# Nanobody variants against an Spx/MgsR family transcriptional regulator

Target sequence: MRIYYYPACGTCKKALKWLDENKIGYEKRHIVEANLTVKEVEDIYKKSGLPIQKMFNTSGRVYKELNLKEKLKDMTEKEKLELLASDGMLLKRPILVNRTFALIGFKEDEYREKLL

Starting nanobody (VHH) sequence: QVQLVESGGGVVQPGRSLRLSCAASGFTISGKYMGWYRQAPGKQRELVASIYVVLGITNYADSVKGRFTISRDNSKNTMYLQMNSLKPEDTAVYYCAKIPSYANPDLVDYWGQGTQVTVSS

Structure prediction before any mutation:
């Protein structure tokens, strides 16, 4: 079980606390320092079952400063995956992933359903 | 192994042009945030131009706007800096760089070795 996180992220802290309280083993990795490849991001995206738009940290400073709300409208899925892999600050976090599934963000009910 | 290799520097008269190249190996530039930096004698290294390659978004320092153009050729895995209307103030060692996040361009992953540009009358 691997979790990609950002240290200052409150939602990440909640997810890590929940995992610890429920004695779930995991390996944590810093979402920027991980330098996720396009293939790794694509794997996470496919395992999540979510629309690609849900992979983006839309409340983030980088997303807003690059005006991605407008620029994404003209991008292909391949280009969006390349963009997500280019800068870990663009990925919605935390990301909990294993061999079969990926969970994007933290919802306790979702974590309970997949892990308990 | 990541490598960035600059070329195209030299000595030129004011008003002339140079084109710098940065050949990347060990990664593909097509999905990366890349930049050109320069360091003049006795000064701090400064960002000159940057390109967010996937988005095609470019930024320039005010001192070079309208004179310098950053570009790339993804098929050659190479970034370029076209430097027109060169001035003595542009004299510096120029470095290409891979920047891990748009959030903090001061935190560079990898630097090239640098190429000298000298503009003298």
């Amino acid at each position: 079980m691997r979790i990609y996180y950002y240290p200052a992220c409150g939602t990440c802290k909640k997810a890590l606390k929940w995992l610890d309280e429920n004695k779930i083993g995991y390996e944590k990795r810093h979402i920027v320092e991980a330098n996720l490849t396009v293939k790794e991001v694509e794997d996470i995206y496919k395992k999540s079952g979510l629309p690609i738009q849900k992979m983006f940290n839309t409340s983030g400073r980088v997303y807003k400063e690059l005006n991605l709300k407008e620029k994404l409208k003209d991008m292909t899925e391949k280009e969006k995956l390349e963009l997500l892999a280019s800068d870990g600050m663009l990925l919605k976090r935390p990301i909990l992933v294993n061999r079969t599934f990926a969970l994007i963000g933290f919802k306790e009910d979702e974590y309970r359903e997949k892990l308990l | 192994q990541v490598q960035l290799v600059e070329s195209g520097g030299g000595v030129v008269q004011p008003g002339r042009s140079l084109r710098l190249s940065c050949a990347a190996s060990g990664f593909t530039i097509s999905g990366k945030y890349m930049g050109w930096y320069r360091q003049a004698p006795g000064k701090q290294r400064e960002l000159v131009a940057s390109i967010y390659v996937v988005l095609g978004i470019t930024n320039y320092a005010d001192s070079v706007k309208g004179r310098f153009t950053i570009s790339r050729d993804n098929s050659k895995n190479t970034m370029y800096l076209q430097m027109n209307s060169l001035k003595p103030e542009d004299t510096a060692v120029y470095y290409c760089a891979k920047i891990p996040s748009y959030a903090n361009p001061d935190l560079v992953d990898y630097w090239g070795q640098g190429t000298q540009v000298t503009v003298s009358s």

The target was a transcriptional regulator of the Spx/MgsR family, or possibly one domain of it. The site was mostly helical, with nonpolar surface from Val32, Val62, Leu66, Leu68 and Leu83 alongside polar and charged residues such as Arg61, Glu65, Lys71, Glu79, Glu82 and Ser86. Loops contributed Asn35, Met75 and the stretch from Asp87 to Met89.

All structures and binding effects described here were computed, not measured at the bench. Residues are numbered sequentially along each chain, without an antibody numbering scheme. The starting nanobody, which could not be placed reliably on the target, served as the first lead.

## Round 1

Two replacements were made together in the binder's CDR3, tyrosine 102 to phenylalanine and alanine 103 to isoleucine. Neither original residue had contacts that could be trusted. The pair ranked lower than the start and was dropped. The binding mode remained uncertain, and the loss could not be assigned to either change.

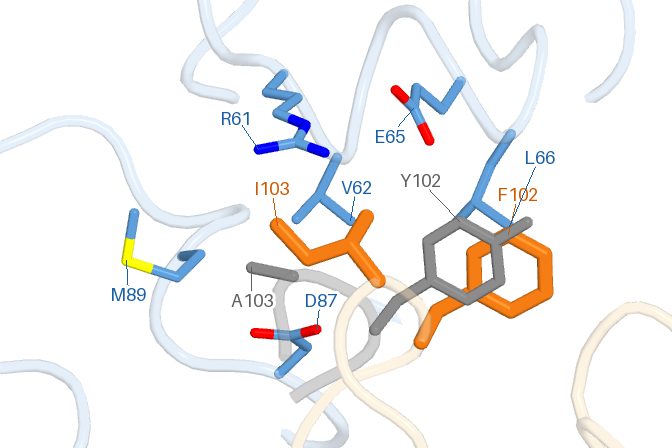
Tyrosine 102 to phenylalanine and alanine 103 to isoleucine, with old side chains gray, new ones orange and target residues, including Val62, Leu66 and Asp87, blue. Here and below, any dashes link polar atoms that lie close in one sampled model; the text counts only contacts that most of the models share.

## Round 2

Next came aspartate 109 to asparagine, at a CDR3 position with no established partners. Predicted affinity was essentially unchanged. Removing the charge did not settle the nanobody on the target, and the start remained the current lead.

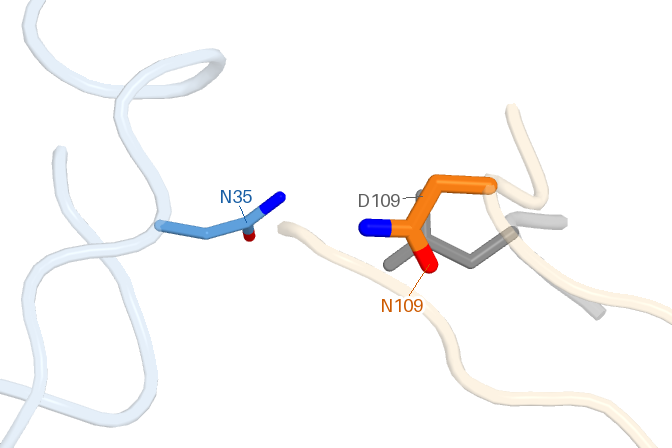
Aspartate 109 to asparagine, shown with target Asn35.

## Round 3

Alanine 103 to tyrosine was tried alone, the alanine's contacts still being unknown. This variant underperformed in silico and was set aside. It too lacked a dependable orientation, so no structural reason could be given.

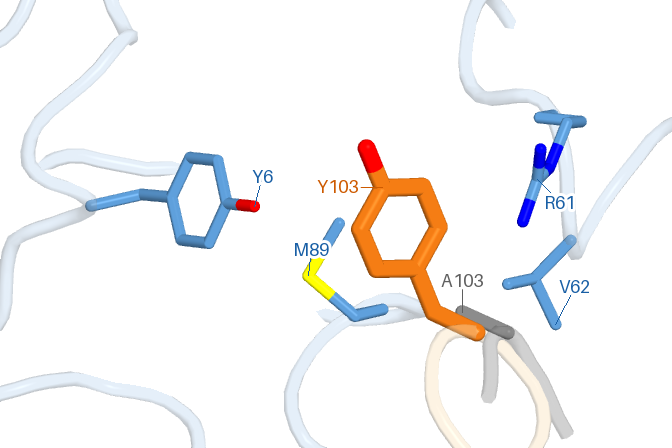
Alanine 103 to tyrosine, with target Tyr6, Arg61, Val62 and Met89.

## Round 4

Proline 100 to leucine altered another CDR3 residue whose contacts were undefined. The result was a predicted gain, and the variant became the current lead. The complex now took a credible shape, with Leu100 resting against target Val32 and Asn35. Leucine probably supplied nonpolar reach that proline lacked, although freeing the backbone from the proline ring may also have helped.

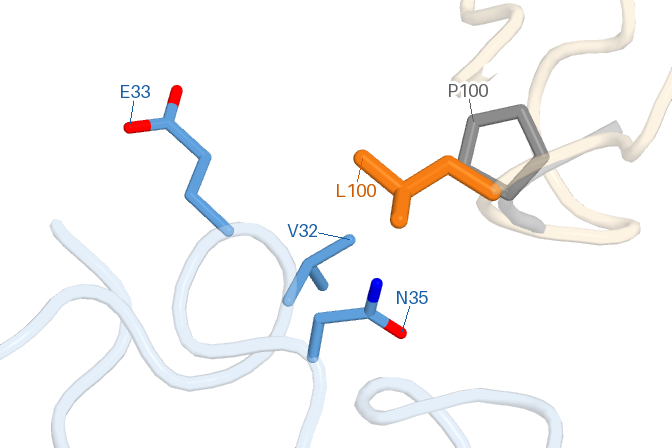
Proline 100 to leucine, with target Val32, Glu33 and Asn35.

## Round 5

Leucine 100 to asparagine replaced the side chain lying against target Val32 and Asn35. Predicted affinity fell sharply, and leucine was kept. With asparagine, the nanobody again had no reliable placement. Since asparagine also lacks proline's ring, backbone freedom alone seemed insufficient, and leucine's nonpolar surface was the likelier asset.

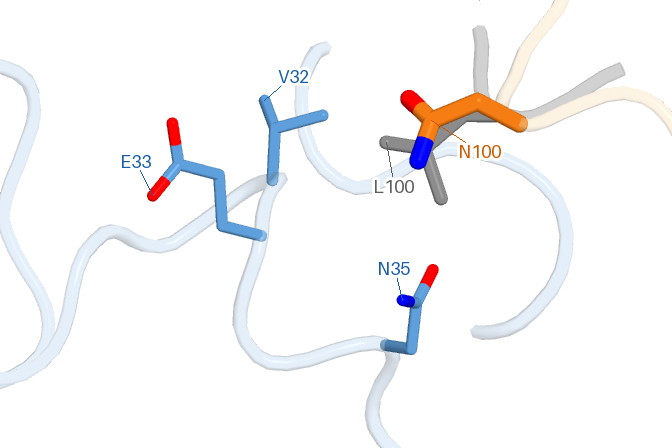
Leucine 100 to asparagine, with target Val32, Glu33 and Asn35.

## Round 6

In CDR2, the replacement was tyrosine 52 to leucine. The tyrosine had lain against target Leu66, Leu83 and Ser86 and hydrogen bonded to that serine. The variant ranked higher and took over as the current lead.

Leu52 retained only the contact with Leu83, but CDR1 gained hydrogen bonds: Ser30 to target Glu82, Lys32 to target Asn35, and Gly31 to target Ser86, backbone to backbone. Meanwhile, binder Leu55 let go of target Leu66 and Leu68, and binder Leu100 of target Val32. The smaller side chain may have let the loops settle differently, trading some packing for better hydrogen bonding.

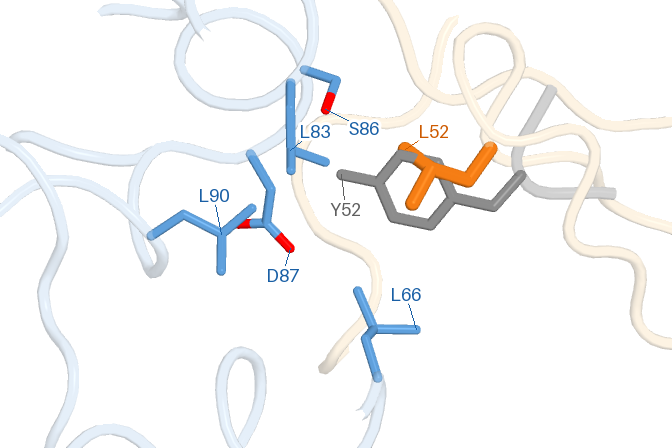
Tyrosine 52 to leucine, with target residues including Leu66, Leu83 and Ser86.

## Round 7

Tyrosine 102 to phenylalanine was now tested alone. The tyrosine sat against target Val62 and Leu66, with a backbone hydrogen bond to target Asp87. The ranking hardly moved, and tyrosine stayed. Phenylalanine made the same contacts, suggesting that the hydroxyl added little.

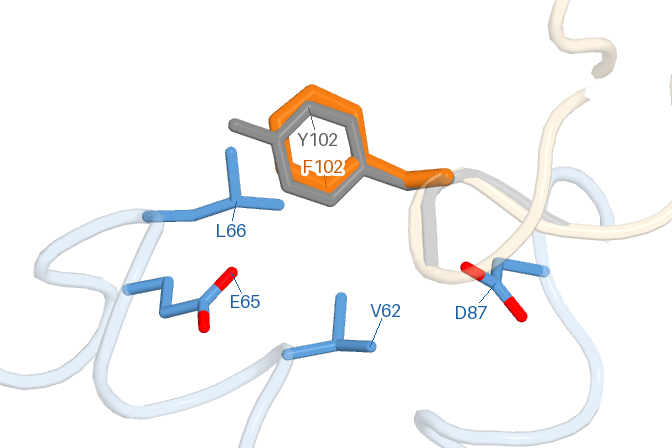
Tyrosine 102 to phenylalanine, with target Val62, Glu65, Leu66 and Asp87.

## Round 8

Leucine 55 to glycine changed a CDR2 residue that leaned on target Met75 and Leu83. A large predicted loss followed, and the current lead stood. No convincing complex remained. Glycine offered nothing to cover these nonpolar residues and may also have loosened the loop.

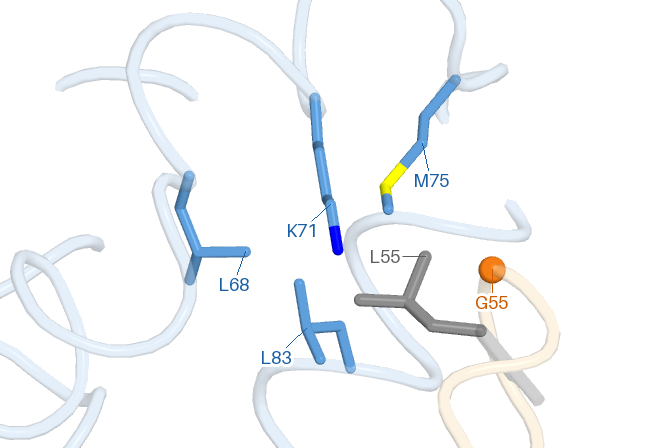
Leucine 55 to glycine, with target Leu68, Lys71, Met75 and Leu83.

## Round 9

This round combined isoleucine 99 to arginine with tyrosine 102 to asparagine in CDR3. Ile99 only grazed target Ser86, while Tyr102 engaged target Val62, Leu66 and Asp87. The variant ranked far lower and was discarded. Its position on the target became uncertain. Losing the aromatic ring was a plausible cause, but the new arginine could also have been responsible.

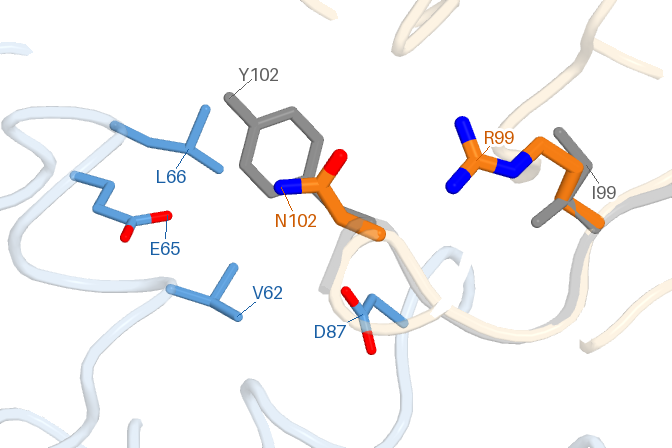
Isoleucine 99 to arginine and tyrosine 102 to asparagine, with target Val62, Glu65, Leu66 and Asp87.

## Round 10

Lysine 98 to threonine changed the base of CDR3, where the lysine made only glancing contact with target Asn35. Predicted affinity rose substantially, making this the current lead.

Thr98 had no persistent contact with the target, and binder Lys32 lost its hydrogen bonds to the backbone of target Leu36 and Ala85. The contacts therefore did not explain the gain. A shorter, uncharged residue might have supported the loop's shape better, but that was conjecture.

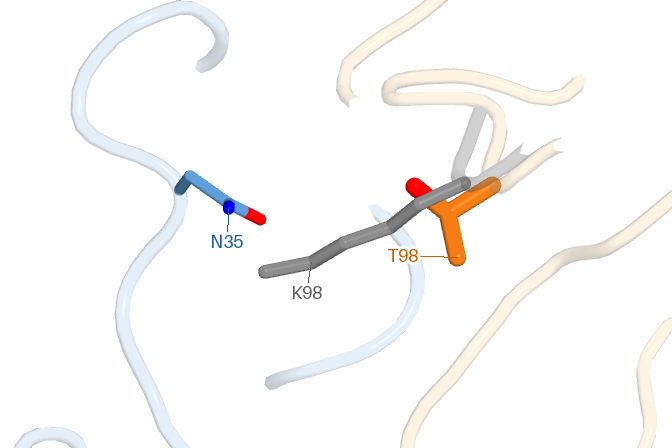
Lysine 98 to threonine, shown with target Asn35.

## Round 11

In CDR1, tyrosine 33 to glycine replaced a residue that just brushed target Ser86. The variant underperformed in silico and was not kept. Gly33 brushed the same serine, but binder Tyr102 lost its contact with target Val62. The ring of Tyr33 may thus have acted indirectly, by bracing CDR3.

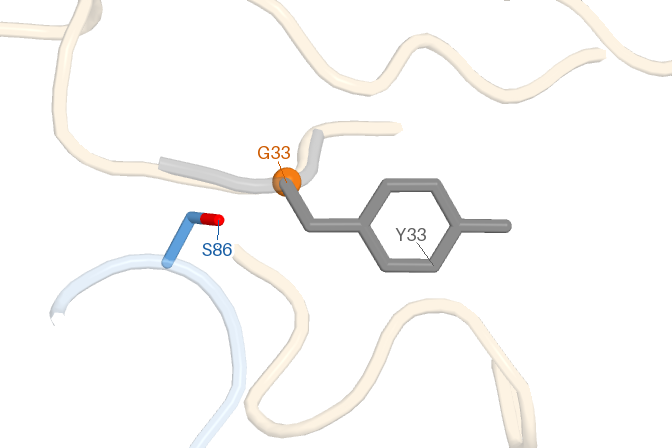
Tyrosine 33 to glycine, shown with target Ser86.

## Round 12

Valine 54 to glutamate changed a CDR2 side chain nestled against target Glu79, Glu82 and Leu83. Predicted affinity fell steeply, so valine remained.

Glu54 met the same residues but brought its negative charge close to both target glutamates. Binder Ser30 also lost its hydrogen bond to Glu82, although binder Leu52 picked up target Leu66. Repulsion was the likely problem, since valine could lie along the glutamates' carbon stems without that penalty.

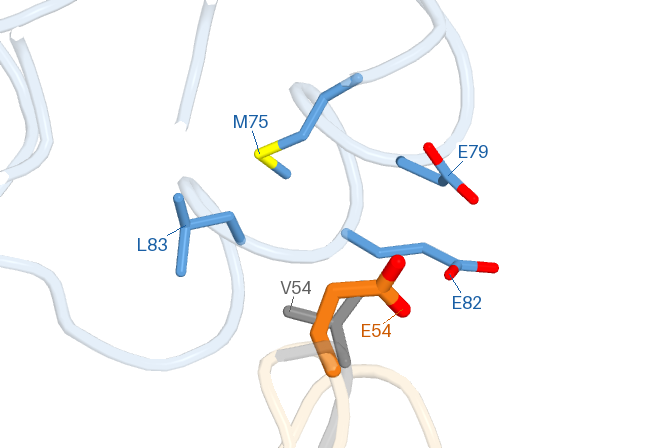
Valine 54 to glutamate, with target Met75, Glu79, Glu82 and Leu83.

## Round 13

Leucine 55 to asparagine revisited the binder residue covering target Met75 and Leu83. It ranked far below the current lead and went no further. The nanobody docked differently, with Asn55 only skimming target Leu83 and Ser86. Taken with the glycine result, this suggested that the patch called for a substantial nonpolar side chain.

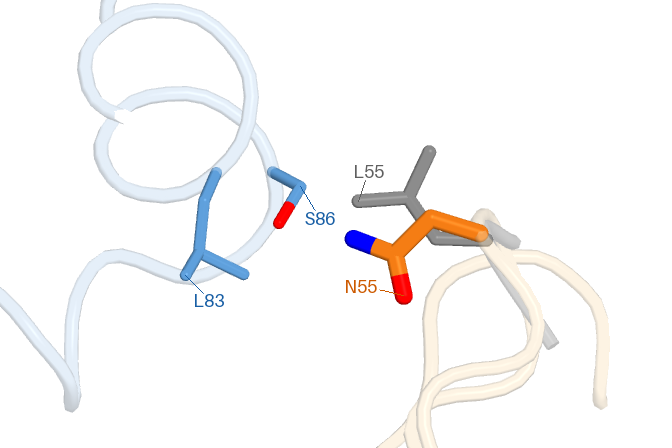
Leucine 55 to asparagine, with target Leu83 and Ser86 and the old binder superimposed on the new pose.

## Round 14

Serine 101 to glutamate replaced a CDR3 residue that hydrogen bonded to target Asp87. The predicted loss was large, and serine was retained. The binding mode changed, with Glu101 lying against target Tyr6 and Val32 and hydrogen bonding to Tyr6. A small hydrogen bond donor suits an aspartate, whereas the longer, negatively charged glutamate was probably driven away from it.

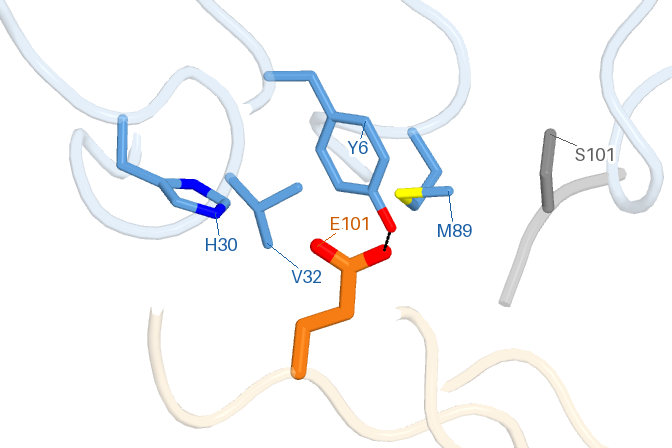
Serine 101 to glutamate, with target Tyr6, His30, Val32 and Met89 and the old binder overlaid on the new pose.

## Round 15

Further along CDR3, leucine 107 to asparagine changed a residue in light contact with target Val32. The variant ranked about level with the current lead, which was kept. Asn107 touched Val32 just as lightly. This position was apparently too peripheral for polarity to matter as it had at positions 55 and 100.

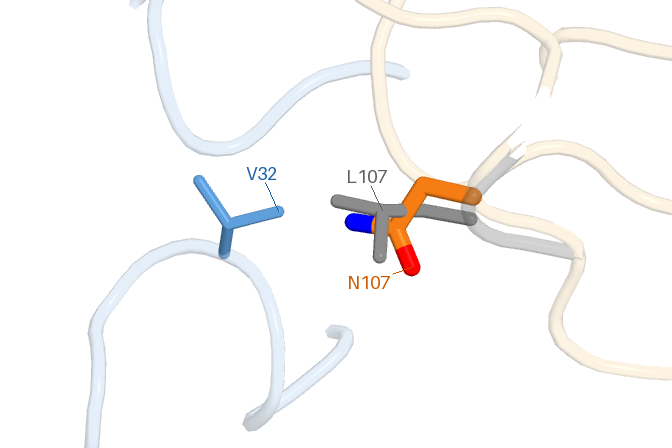
Leucine 107 to asparagine, shown with target Val32.

## Round 16

Valine 54 to phenylalanine returned to the binder residue set against target Glu79, Glu82 and Leu83. It underperformed by a wide margin in silico and was dropped.

Phe54 kept the glutamate contacts but reached target Met75 in place of Leu83. Binder Leu52 also lost Leu83, and the backbone bond from binder Gly31 to target Ser86 disappeared, while binder Tyr102 gained target Glu65. The ring seemed too bulky, prying nearby contacts apart. Position 54 thus appeared sensitive to size as well as charge.

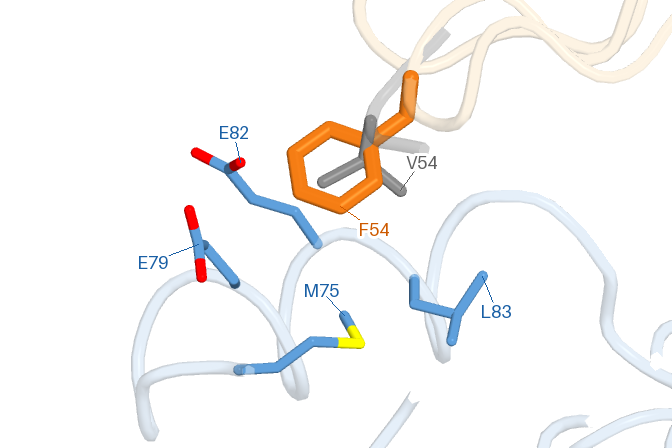
Valine 54 to phenylalanine, with target Met75, Glu79, Glu82 and Leu83.

## Round 17

Isoleucine 57 to aspartate in CDR2 was paired with leucine 100 to glutamine in CDR3. Ile57 had rested on target Leu66 and Lys71, and Leu100 on target Asn35. Predicted affinity fell, and neither replacement was carried forward.

Asp57 formed a salt bridge with Lys71, while Gln100 made only faint contacts around target Val32, Glu33 and Ser86 to Gly88. Binder Asp109 lost its hydrogen bond to Asn35, though binder Leu52 and Tyr102 gained target Leu66 and Glu65, respectively. The new contacts apparently did not repay the lost packing, but the two replacements could not be judged separately.

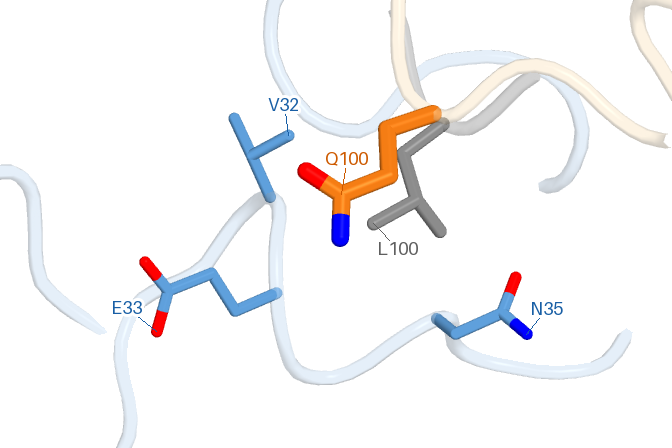
Leucine 100 to glutamine, with target Val32, Glu33 and Asn35.

## Round 18

Serine 30 to arginine in CDR1 came with alanine 103 to lysine in CDR3. Ser30 hydrogen bonded to target Glu82, and Ala103 lightly touched target Arg61, Val62 and Asp87. The combination ranked much lower, leaving the current lead in place.

Arg30 lay against Glu82 and formed salt bridges with it and target Glu79. Lys103 packed and paired with target Glu65 but also approached the positive charge of Arg61. That repulsion, or the cost of ordering and desolvating long charged side chains, may have outweighed the bridges. Neither replacement was tested alone.

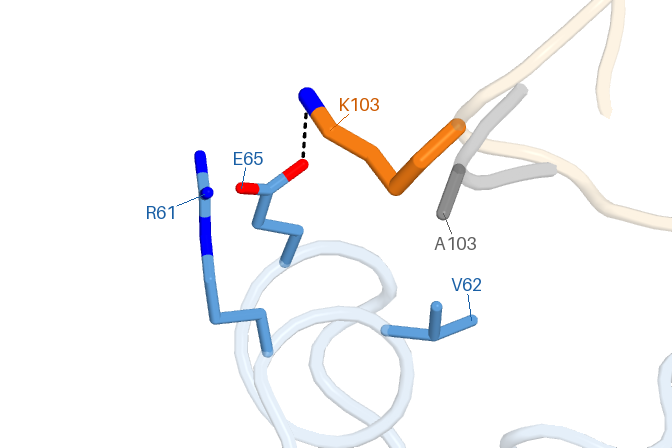
Alanine 103 to lysine, with target Arg61, Val62 and Glu65.

## Round 19

Lysine 32 to alanine in CDR1 was combined with aspartate 109 to alanine in CDR3. Both original residues hydrogen bonded to target Asn35. The variant outperformed the current lead in silico, and both replacements were kept.

Ala32 made a backbone hydrogen bond to target Ser86, binder Gly31 gained a further bond to that serine, and Ala109 merely grazed Asn35. Trimming the charged side chains may have let CDR1 sit closer to Ser86, though the credit could not be divided between them.

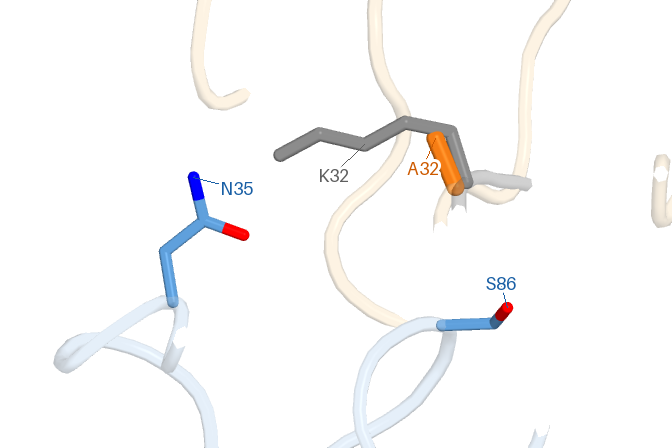
Lysine 32 to alanine, with target Asn35 and Ser86.

## The resulting design and the target's preferences

The best design overall came from round 19: QVQLVESGGGVVQPGRSLRLSCAASGFTISGAYMGWYRQAPGKQRELVASILVVLGITNYADSVKGRFTISRDNSKNTMYLQMNSLKPEDTAVYYCATILSYANPDLVAYWGQGTQVTVSS

It carried proline 100 to leucine, tyrosine 52 to leucine, lysine 98 to threonine, lysine 32 to alanine and aspartate 109 to alanine. It ranked far higher than the start, and its interface was modelled with confidence.

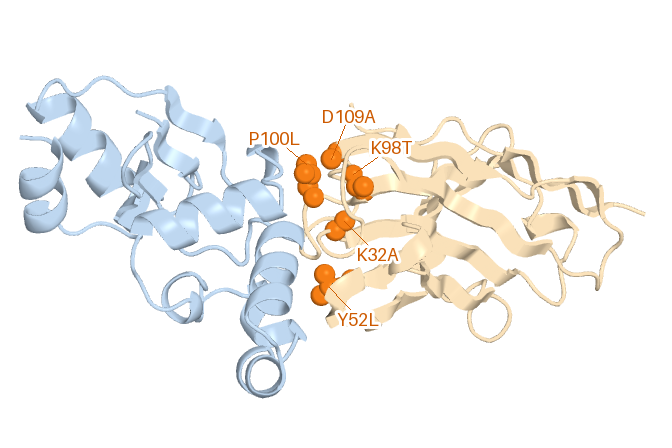
The whole final complex, with the target pale blue, the binder pale orange and side chains that differ from the start as orange spheres.

The predictions favored aliphatic side chains of modest size across CDR2. Binder Leu52, Val54 and Leu55 converged on target Leu83, with Leu55 also covering Met75, while binder Ile57 lay on target Leu66 and Lys71. Leucine was preferred to tyrosine at position 52, valine to a bulky or acidic residue at 54, and leucine to glycine or asparagine at 55.

In CDR3, they favored a nonpolar leucine at 100 against target Asn35, a small hydrogen bond donor at 101 for target Asp87, and probably an aromatic ring at 102 over target Val62 and Leu66. In CDR1, the best model used small residues, with Ser30 bonding to target Glu82 and the backbone of Gly31 and Ala32 to target Ser86. Tyrosine was also preferred to glycine at 33, and threonine to lysine at 98, despite little direct contact.

The predictions argued against placing acidic side chains beside target Glu79, Glu82 or Asp87, crowding position 54, or making the packing leucines polar. Added salt bridges were no guarantee of a predicted gain, as both variants that introduced them ranked lower.